Binder trials against a pentatricopeptide repeat-containing protein

The target is a pentatricopeptide repeat-containing protein.

Target sequence: MNQVKKIHAHTLRNGLDFTQFLMTKLLEIPNIPYAHKLFDNTPNPAVFLYNKLIQAYSSDGPHSQCFSLYIQMCRQGCFPNAHTFTFLFVSCSSLSNLRLGQVLHSDLIKHGFLLDIFALTALVDMYAKTGSIASARRQFEEMKIRDLPTWNSLISGYVKNGNMDEALHLFSTMPSRNVISWTTMISGFTQNGQYGDALAIFREMEKETEVRANQVTIASILPACANLGALEFGKRIEAYARENGFFQNMFVRNAVLELYVKCGRLDTAMEVFVAMGKRRNLCSWNTMIMGLAIHGKGTEAIGLFNKMLAIHIDKTYSQTCVLMCTKKCTTNRAEQQLQPLQGRKDFTR

Starting binder, the first incumbent: SEEEEKAEARKLLEKRFQDYFDFYEKVSYAIGGLTFRAYLASSGAPYEEELEELNEKIKEKKKILDDAFDEFLDYLKDYLKKYGDFDDDDLDF

This is the structural model for those sequences.
Amino acid sequence: MNQVKKIHAHTLRNGLDFTQFLMTKLLEIPNIPYAHKLFDNTPNPAVFLYNKLIQAYSSDGPHSQCFSLYIQMCRQGCFPNAHTFTFLFVSCSSLSNLRLGQVLHSDLIKHGFLLDIFALTALVDMYAKTGSIASARRQFEEMKIRDLPTWNSLISGYVKNGNMDEALHLFSTMPSRNVISWTTMISGFTQNGQYGDALAIFREMEKETEVRANQVTIASILPACANLGALEFGKRIEAYARENGFFQNMFVRNAVLELYVKCGRLDTAMEVFVAMGKRRNLCSWNTMIMGLAIHGKGTEAIGLFNKMLAIHIDKTYSQTCVLMCTKKCTTNRAEQQLQPLQGRKDFTR
Amino acid sequence: SEEEEKAEARKLLEKRFQDYFDFYEKVSYAIGGLTFRAYLASSGAPYEEELEELNEKIKEKKKILDDAFDEFLDYLKDYLKKYGDFDDDDLDF
Repeated sequence: MNQVKKIHAHTLRNGLDFTQFLMTKLLEIPNIPYAHKLFDNTPNPAVFLYNKLIQAYSSDGPHSQCFSLYIQMCRQGCFPNAHTFTFLFVSCSSLSNLRLGQVLHSDLIKHGFLLDIFALTALVDMYAKTGSIASARRQFEEMKIRDLPTWNSLISGYVKNGNMDEALHLFSTMPSRNVISWTTMISGFTQNGQYGDALAIFREMEKETEVRANQVTIASILPACANLGALEFGKRIEAYARENGFFQNMFVRNAVLELYVKCGRLDTAMEVFVAMGKRRNLCSWNTMIMGLAIHGKGTEAIGLFNKMLAIHIDKTYSQTCVLMCTKKCTTNRAEQQLQPLQGRKDFTR
Repeated sequence: SEEEEKAEARKLLEKRFQDYFDFYEKVSYAIGGLTFRAYLASSGAPYEEELEELNEKIKEKKKILDDAFDEFLDYLKDYLKKYGDFDDDDLDF
């Protein structure tokens, strides 16, 4: 840092302007507001300097800075490129802002970047995530070349839209599949209540020699086992998870707990719960308390609730569950299932 | 002449600077693509093996950019030592 500042001073004294060269290094700083201040002092910045800040804000926020930089670059006569749009679409997805995405799509067309696979995949993904699956499909159909992330983004969109028939059709048609492809379908069927279909896809996945189930896959299939009462299949999956170190994952542990609760093995469920120790979270407590309540063990549910109070866990949901035990023994278990596969933070290749 | 020699050296330096930016743009595009792929794989629970592979590829390309930065920096230092008021004591060696 200090060396770059020294060199900058020497270049200026000698009538040289290599500010943009130095900024390629200076913008590697994790402190985005500081990097932005350095950028603001850069005359006539190149497109990739704008894009570096846009990319940073698309990841960490505030997303409004991405659009401010886009407007600024256009006003300064610095024309955006395909990567500019790629990360602007990422910001639109993060904001769930379909209208802004449509405006940027029109700008993309006007600039003529209709052959860039990253920009087009980002466009497909943006439409899928903001709820315009028809637009996502249209753009997907118009792409000359599609890769695994493109297919997975569209499949994910249909899953979120509840259209498992079209998701399965796309899944069957795609030229190759990775763990994300398989897990998206399994999670989609599970969340849509099609537990038998989820198990069928998982069994097909087990036949693949190049794709192995990981902790995300396991966390997605165990709820289907639980809801079908498929205890022996669930036990096999638990054993696989333990053998491969996946049981360290909290979502896997909670799914195993739910398996035993829903299959009526409350003693085994309690053993799993006790073995969690300090690794229990709110979901762990709520699953066990509700399991006891639903299976006619209200006294034990209240006792466990009182133990939860002693360790200062947020009790709002558990209080509701205990009250339901004293009046009625039914509750919707949807809040106890694993989070959807298409959350915010994942990776791709 | 000395002034003609300095003017030619400056033109060469500016050409090497443009070569650096062209290379930086190309490699930075690849890094952006890998970063976008990481975003797509990030949803709720991360796919750790895919993220590790992508992060390794990004690190490799950043190393390539660091090497290119250092290469042009050397040209810039050489120009400043010959025609400017720069010396080695102002740099990290």

Every structure and every outcome below is computed by a model; none has been measured in an experiment.

Trial 1. Binder Gly32, on helix 1, makes only light contact with target Gln55, His83 and Phe87. Binder Glu50, on helix 2, lightly touches target Val179. True or false: compared with the incumbent, Gly32→Arg/Glu50→Tyr changes predicted binding very little.

Prediction: False; binding deteriorates, and the incumbent stays. Arg32 now packs against target His83 and Phe87, and Tyr50 against Ile180, but binder Thr35 and Glu48 lose their hydrogen bonds to target Gln55 and Gln215. A likely reason is that a long, charged side chain is a poor replacement for glycine in this close-fitting spot.

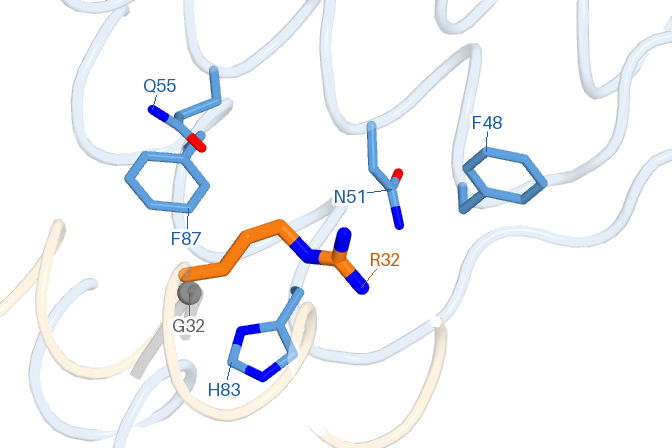
Close-up of Gly32→Arg with target Phe48, Asn51, Gln55, His83 and Phe87; the old side chain is gray, the new one orange and the target's residues blue. In every panel, a dashed line is a polar contact in that particular model; the text goes by what most predictions agree on, which may be fewer bonds.

Trial 2. Binder Tyr47, in the loop between the helices, packs against target Ile180 and Val216, while Glu50 lightly touches Val179. What's Tyr47→Phe/Glu50→Ser likely to do to binding?

Prediction: Likely diminish it, so the incumbent is kept. Phe47 retains only a light touch on target Val216, and Ser50 a light one on Ile180. Binder Leu13 gains packing on target Leu16, but Glu48 again loses its hydrogen bond to Gln215. The thinner contact around the loop probably contributes, though the two mutations can't be separated.

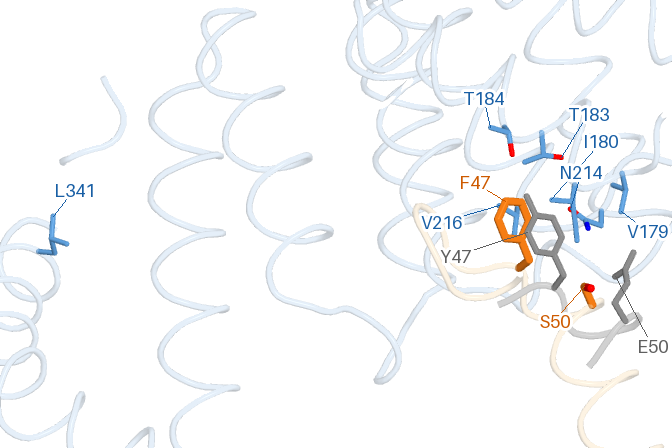
Close-up of Tyr47→Phe/Glu50→Ser with target Val179, Ile180, Thr183, Thr184, Asn214, Val216 and Leu341.

Trial 3. On helix 1, binder Arg37 forms a salt bridge with target Asp147. Binder Tyr39 packs against target Val90 and hydrogen-bonds to Lys129. Tell me whether the Arg37→Lys/Tyr39→His variant gains or loses predicted affinity for the target.

Prediction: Neither; affinity is about unchanged, and the incumbent stays. Lys37 gives up the salt bridge and packs on target Pro149, while His39 keeps Val90 but not the hydrogen bond to Lys129. Perhaps the losses are tolerated because position 37 stays positively charged and position 39 keeps an aromatic ring.

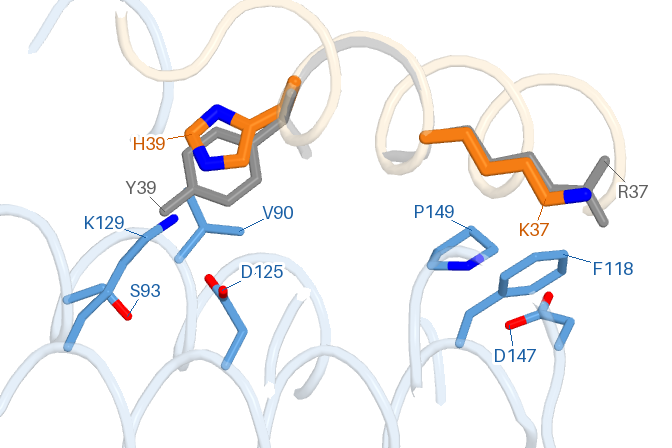
Close-up of Arg37→Lys/Tyr39→His with target Val90, Ser93, Phe118, Asp125, Lys129, Asp147 and Pro149.

Trial 4. Binder Tyr29 packs against target His83, Asp116 and Phe118, hydrogen-bonds to Asp116, and makes a further hydrogen bond to His83 through its backbone. Binder Ala41 lightly touches target Ile180, and Ser42 has no lasting contact. True or false: compared with the incumbent, Tyr29→Gln/Ala41→Val/Ser42→Thr changes predicted binding very little.

Prediction: True; the incumbent stays. Gln29 keeps only its packing on target His83, Val41 still touches Ile180 lightly, and Thr42 remains out of contact. Binder Glu50 gains a hydrogen bond to target Asn214, which may offset part of what Tyr29 gave up.

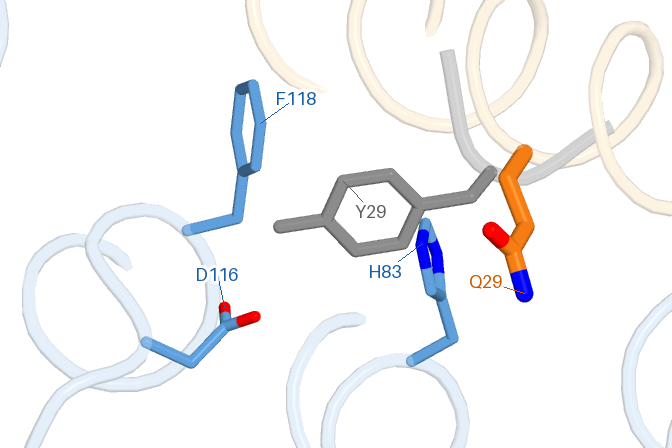
Close-up of Tyr29→Gln with target His83, Asp116 and Phe118.

Trial 5. Binder Ala45, in the loop, lightly touches target Val216. Binder Asp66, on helix 2, forms a salt bridge with target Lys25. What's Ala45→Ser/Asp66→Asn likely to do to binding?

Prediction: Likely nothing much, and the incumbent stays. Ser45 behaves like the alanine, and Asn66 swaps the salt bridge for a hydrogen bond to the same lysine. Binder Leu13 also gains packing on target Leu16. The likely reason is that a polar partner for Lys25 survives, even without the negative charge.

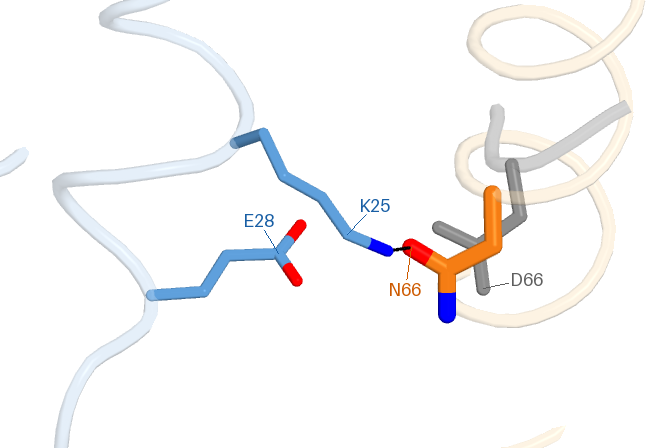
Close-up of Asp66→Asn with target Lys25 and Glu28.

Trial 6. Binder Leu40, on helix 1, packs against target Asp125. Binder Leu73, on helix 2, packs against target Ile7 and Phe21. Tell me whether the Leu40→Phe/Leu73→Ile variant gains or loses predicted affinity for the target.

Prediction: It loses affinity, by a large margin, and the incumbent stays. Phe40 leaves target Asp125 for Ser153, while Ile73 keeps both of its partners. Binder Leu13 gains Leu16, but Phe86 loses its packing on target His10. The larger ring at position 40 may fit poorly, but the contacts don't fully explain so steep a drop.

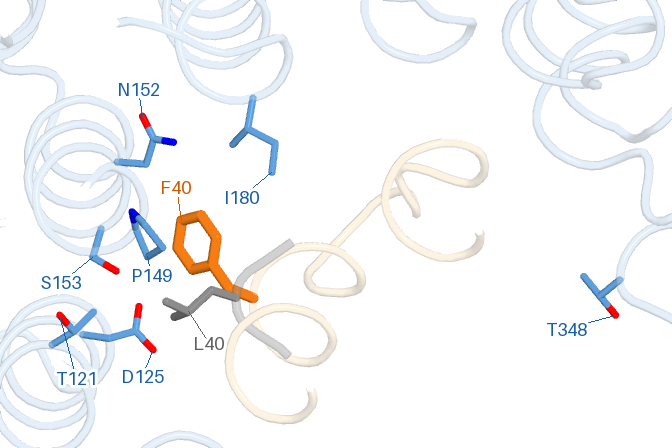
Close-up of Leu40→Phe with target Thr121, Asp125, Pro149, Asn152, Ser153, Ile180 and Thr348.

Trial 7. Binder Tyr47 packs against target Ile180 and Val216. Binder Asp85, in the loop near the end of the chain, lightly touches target Arg13 and Asn14. True or false: compared with the incumbent, Tyr47→Asp/Asp85→Gln changes predicted binding very little.

Prediction: False; binding improves, and this variant becomes the incumbent, carrying both mutations forward. Asp47 packs on target Val179 and Ile180, and Gln85 makes a hydrogen bond to Asn14 through its backbone. Binder Ala45 gains target Thr183, while Tyr29 loses Phe118. The new contacts near both loops may help, but nothing here shows which mutation matters more.

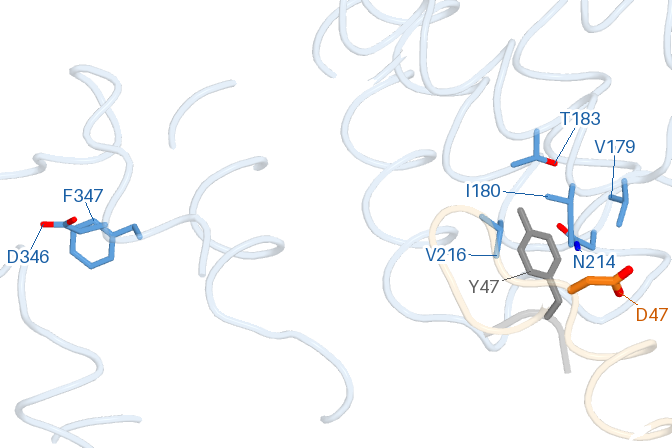
Close-up of Tyr47→Asp with target Val179, Ile180, Thr183, Asn214, Val216, Asp346 and Phe347.

Trial 8. All three positions are on helix 1. Binder Arg10 hydrogen-bonds to the backbone of target Gly15 and packs on Leu16; Tyr39 packs on Val90 and hydrogen-bonds to Lys129; Leu40 packs on Asp125. What's Arg10→Tyr/Tyr39→Gly/Leu40→His likely to do to binding?

Prediction: Likely diminish it greatly, so the incumbent stays. Tyr10 packs on target Leu16 and Phe18, and His40 on Asp125 and Pro149, but Gly39 has no lasting contact. Binder Thr35 and Ser43 also lose their hydrogen bonds to target Gln55 and Lys129. Glycine has no side chain to fill Tyr39's place, a probable part of the loss.

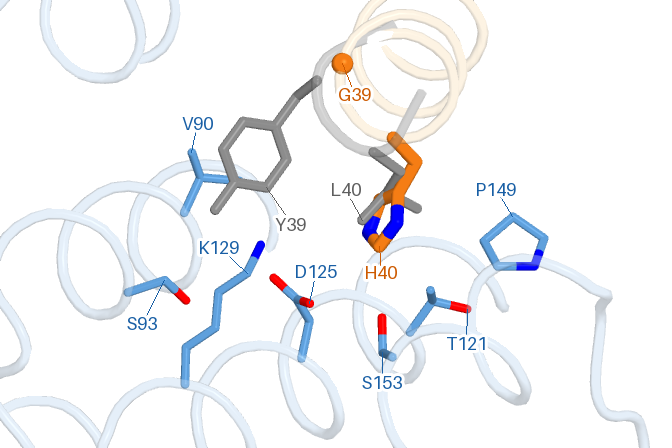
Close-up of Leu40→His/Tyr39→Gly with target Val90, Ser93, Thr121, Asp125, Lys129, Pro149 and Ser153.

Trial 9. Binder Gly33 lightly touches target His83 and Phe118. Binder Thr35 packs on target Gln55 and Phe87 and hydrogen-bonds to Gln55. Tell me whether the Gly33→Tyr/Thr35→Ser variant gains or loses predicted affinity for the target.

Prediction: Neither; affinity is about unchanged, and the incumbent stays. Tyr33 packs on target Phe118, ring against ring, while Ser35 keeps the hydrogen bond to Gln55 but loses its packing. The gain at one position may balance the loss of a methyl group at the other.

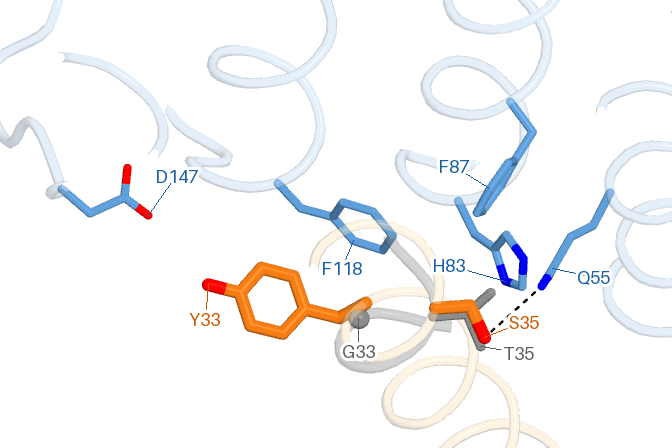
Close-up of Thr35→Ser/Gly33→Tyr with target Gln55, His83, Phe87, Phe118 and Asp147.

Trial 10. Binder Gly32 lightly touches target Gln55, His83 and Phe87; Tyr39 packs on Val90 and hydrogen-bonds to Lys129; Ala41 lightly touches Ile180. True or false: compared with the incumbent, Gly32→Tyr/Tyr39→Leu/Ala41→Trp changes predicted binding very little.

Prediction: False; binding deteriorates severely, and the incumbent stays. Tyr32 packs on target Asn51, Gln55, His83 and Phe87 and hydrogen-bonds to the backbone of Lys52. Leu39 keeps only Val90, and Trp41 packs on Ile180. Elsewhere, Thr35 loses its hydrogen bond to Gln55, and Asp47 its packing on Val179. Adding this much bulk probably disturbs neighboring contacts, so a longer contact list is no guarantee.

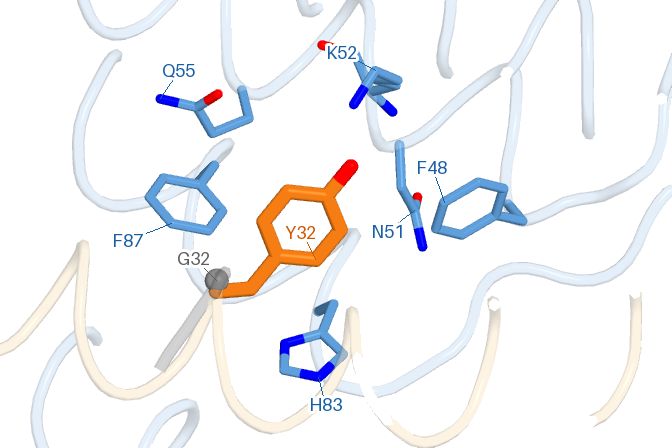
Close-up of Gly32→Tyr with target Phe48, Asn51, Lys52, Gln55, His83 and Phe87.

Trial 11. Binder Leu13 packs on target Leu16 and Phe18, and Phe21 on Gln20, Ala46 and Phe48. Binder Pro46, in the loop, packs on target Val216 and makes a backbone hydrogen bond to Asn214. What's Leu13→Val/Phe21→Leu/Pro46→Leu likely to do to binding?

Prediction: Likely nothing much, and the incumbent stays. Val13 keeps target Phe18, Leu21 keeps only Gln20, and Leu46 keeps both of its contacts. Gln85 loses its backbone hydrogen bond to Asn14, while Arg10 gains one to that residue's backbone. All three positions stay nonpolar, which may be why the change is tolerated.

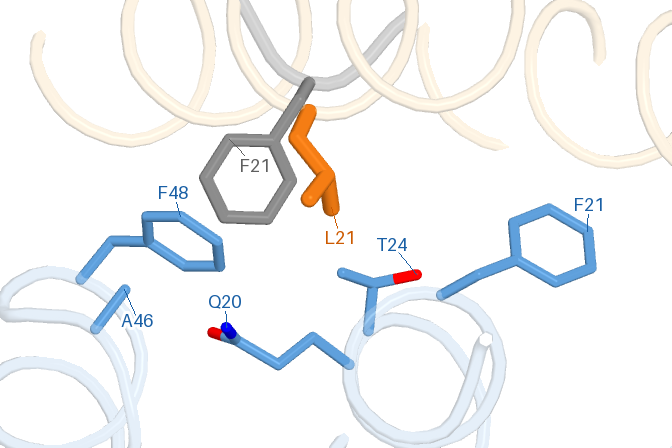
Close-up of Phe21→Leu with target Gln20, Phe21, Thr24, Ala46 and Phe48.

Trial 12. Binder Ala30 has no lasting contact with the target, Gly33 lightly touches target His83 and Phe118, and Glu50 lightly touches Asn178 and Ile180. Tell me whether the Ala30→Ser/Gly33→Tyr/Glu50→Tyr variant gains or loses predicted affinity for the target.

Prediction: It gains affinity and becomes the incumbent, carrying all three mutations forward. Tyr33 packs on target Phe118, while Ser30 and Tyr50 have no lasting contact. Binder Phe17 and Phe21 both gain target Asp17, and Phe21 also gains Phe21 of the target; Arg10 loses Gly15 and Leu16. The added aromatic packing is a plausible contributor, but the mutations came together and none can claim the credit.

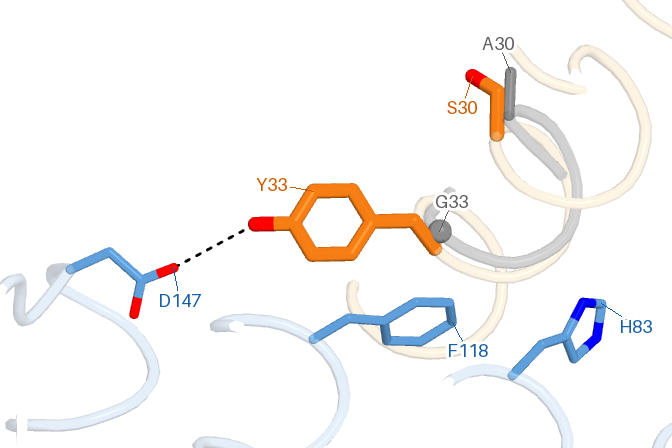
Close-up of Gly33→Tyr/Ala30→Ser with target His83, Phe118 and Asp147.

Trial 13. Binder Arg10 now packs on target Arg13, Phe21 packs on Asp17, Gln20, Phe21 and Phe48, and Ala41 lightly touches Ile180. True or false: compared with the incumbent, Arg10→Tyr/Phe21→His/Ala41→Thr changes predicted binding very little.

Prediction: False; binding deteriorates badly, and the incumbent stays. His21 keeps only target Phe48, Tyr10 packs on Leu16, and Thr41 on Ile180. Binder Tyr20 and Tyr24 also lose contacts with target Thr24. Histidine is smaller and more polar than phenylalanine, so it probably suits this greasy patch less well.

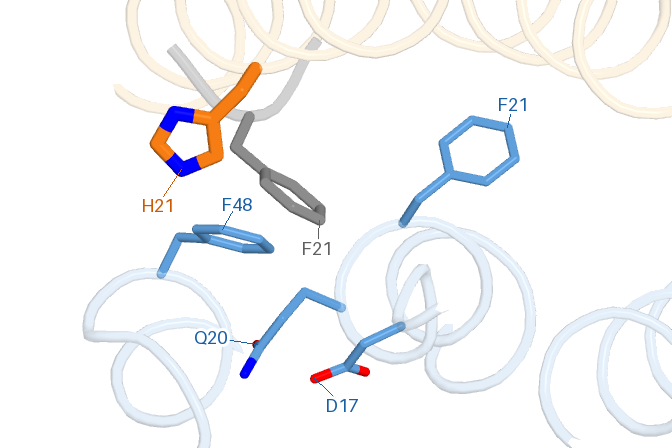
Close-up of Phe21→His with target Asp17, Gln20, Phe21 and Phe48.

Trial 14. Binder Phe17 packs on target Asp17, Phe18 and Phe21. On helix 2, binder Phe69 packs on target Phe21, Leu22 and Lys25, and Lys77 has no lasting contact. What's Phe17→Ile/Phe69→Arg/Lys77→Asn likely to do to binding?

Prediction: Likely diminish it, so the incumbent stays. Ile17 keeps only target Phe18, Arg69 only Phe21, and Asn77 remains out of contact. The binder shifts on the target, and Tyr20 loses both its packing on and hydrogen bond to Thr24. Arg69 places a positive charge close to target Lys25, and that repulsion probably hurts.

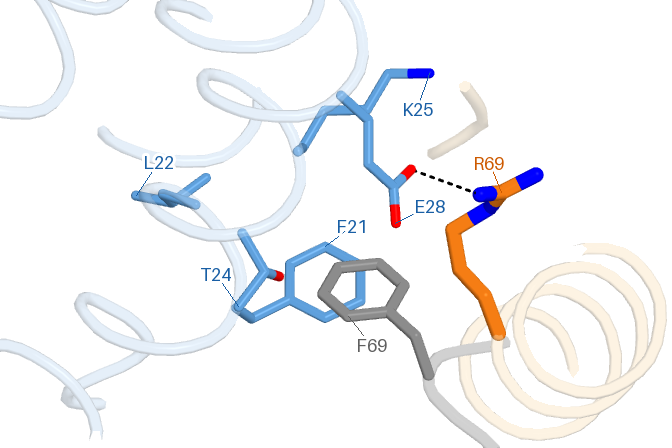
Close-up of Phe69→Arg with target Phe21, Leu22, Thr24, Lys25 and Glu28.

Trial 15. Binder Thr35 packs on target Gln55 and Phe87 and hydrogen-bonds to Gln55; Gln85 lightly touches His10. Tell me whether the Thr35→Ser/Gln85→Asp variant, which restores the starting residue at position 85, gains or loses predicted affinity for the target.

Prediction: It loses affinity, and the incumbent stays. Ser35 keeps the hydrogen bond but not the packing. Asp85 forms a salt bridge with target Arg13 and a hydrogen bond to Asn14, yet binder Phe17 and Phe21 lose Asp17, and Leu76 loses Phe21. The lost packing may outweigh the new polar contacts.

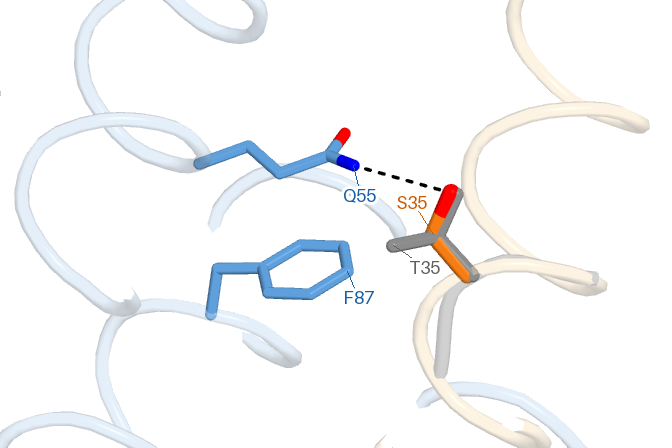
Close-up of Thr35→Ser with target Gln55 and Phe87.

Trial 16. Binder Phe21 packs on target Asp17, Gln20, Phe21 and Phe48, and Ala41 lightly touches Ile180. True or false: compared with the incumbent, Phe21→Lys/Ala41→Met changes predicted binding very little.

Prediction: False; binding deteriorates drastically, and the incumbent stays. Lys21 keeps only target Phe48, while Met41 packs on Ile180. Binder Phe17 loses Asp17, and Tyr20 and Tyr24 lose contacts with Thr24. A charged side chain is probably a poor substitute for an aromatic ring among these residues.

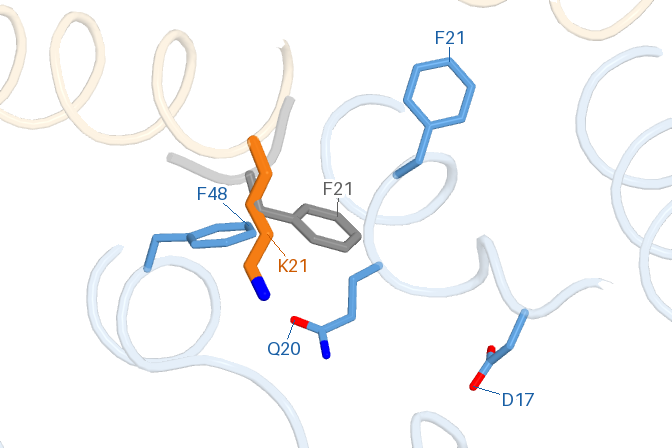
Close-up of Phe21→Lys with target Asp17, Gln20, Phe21 and Phe48.

The overall best is therefore the variant from trial 12, which carries Ala30→Ser, Gly33→Tyr, Tyr47→Asp, Glu50→Tyr and Asp85→Gln. It is predicted to bind far better than the starting design.

Final binder: SEEEEKAEARKLLEKRFQDYFDFYEKVSYSIGYLTFRAYLASSGAPDEEYLEELNEKIKEKKKILDDAFDEFLDYLKDYLKKYGQFDDDDLDF

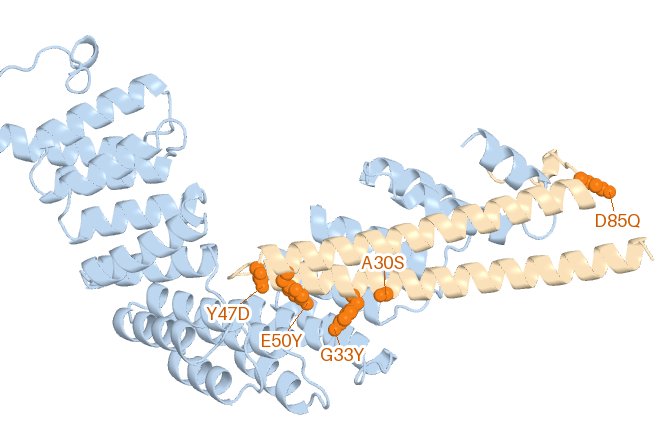
The whole final complex, with the target pale blue, the binder pale orange and the side chains that differ from the start shown as orange spheres.

What this target wants from a binder

The predictions favor a broad nonpolar and aromatic face. Binder Phe17, Tyr20, Phe21 and Tyr24 on helix 1, with Phe69, Phe72, Leu73 and Leu76 on helix 2, gather around target Phe18, Phe21, Thr24 and Phe48. Position 21 seems to need a nonpolar side chain: leucine is tolerated, while histidine and lysine appear only in variants that fall far behind. Farther along helix 1, Phe36 fills a pocket lined by target Phe87, Val90 and Phe118, and Tyr33 adds packing on Phe118.

Polar side chains help most at the edges. Near target Lys25, aspartate or asparagine at position 66 works, while a positive charge at position 69 is best avoided. Thr35 offers both a hydrogen bond to target Gln55 and packing on Phe87; serine keeps only the first. Position 39 accepts tyrosine or histidine, whereas glycine and leucine occur only in much weaker combinations. In the loop, Asp47 belongs to the best design, though its separate effect is unknown.

Keep Gly32 small, since both bulky replacements come with losses. Be wary of changing Leu40, or of putting threonine, methionine or tryptophan at position 41, where valine is tolerated; these warnings rest on combined mutations. Above all, a new contact is worth little if it costs the packing around it.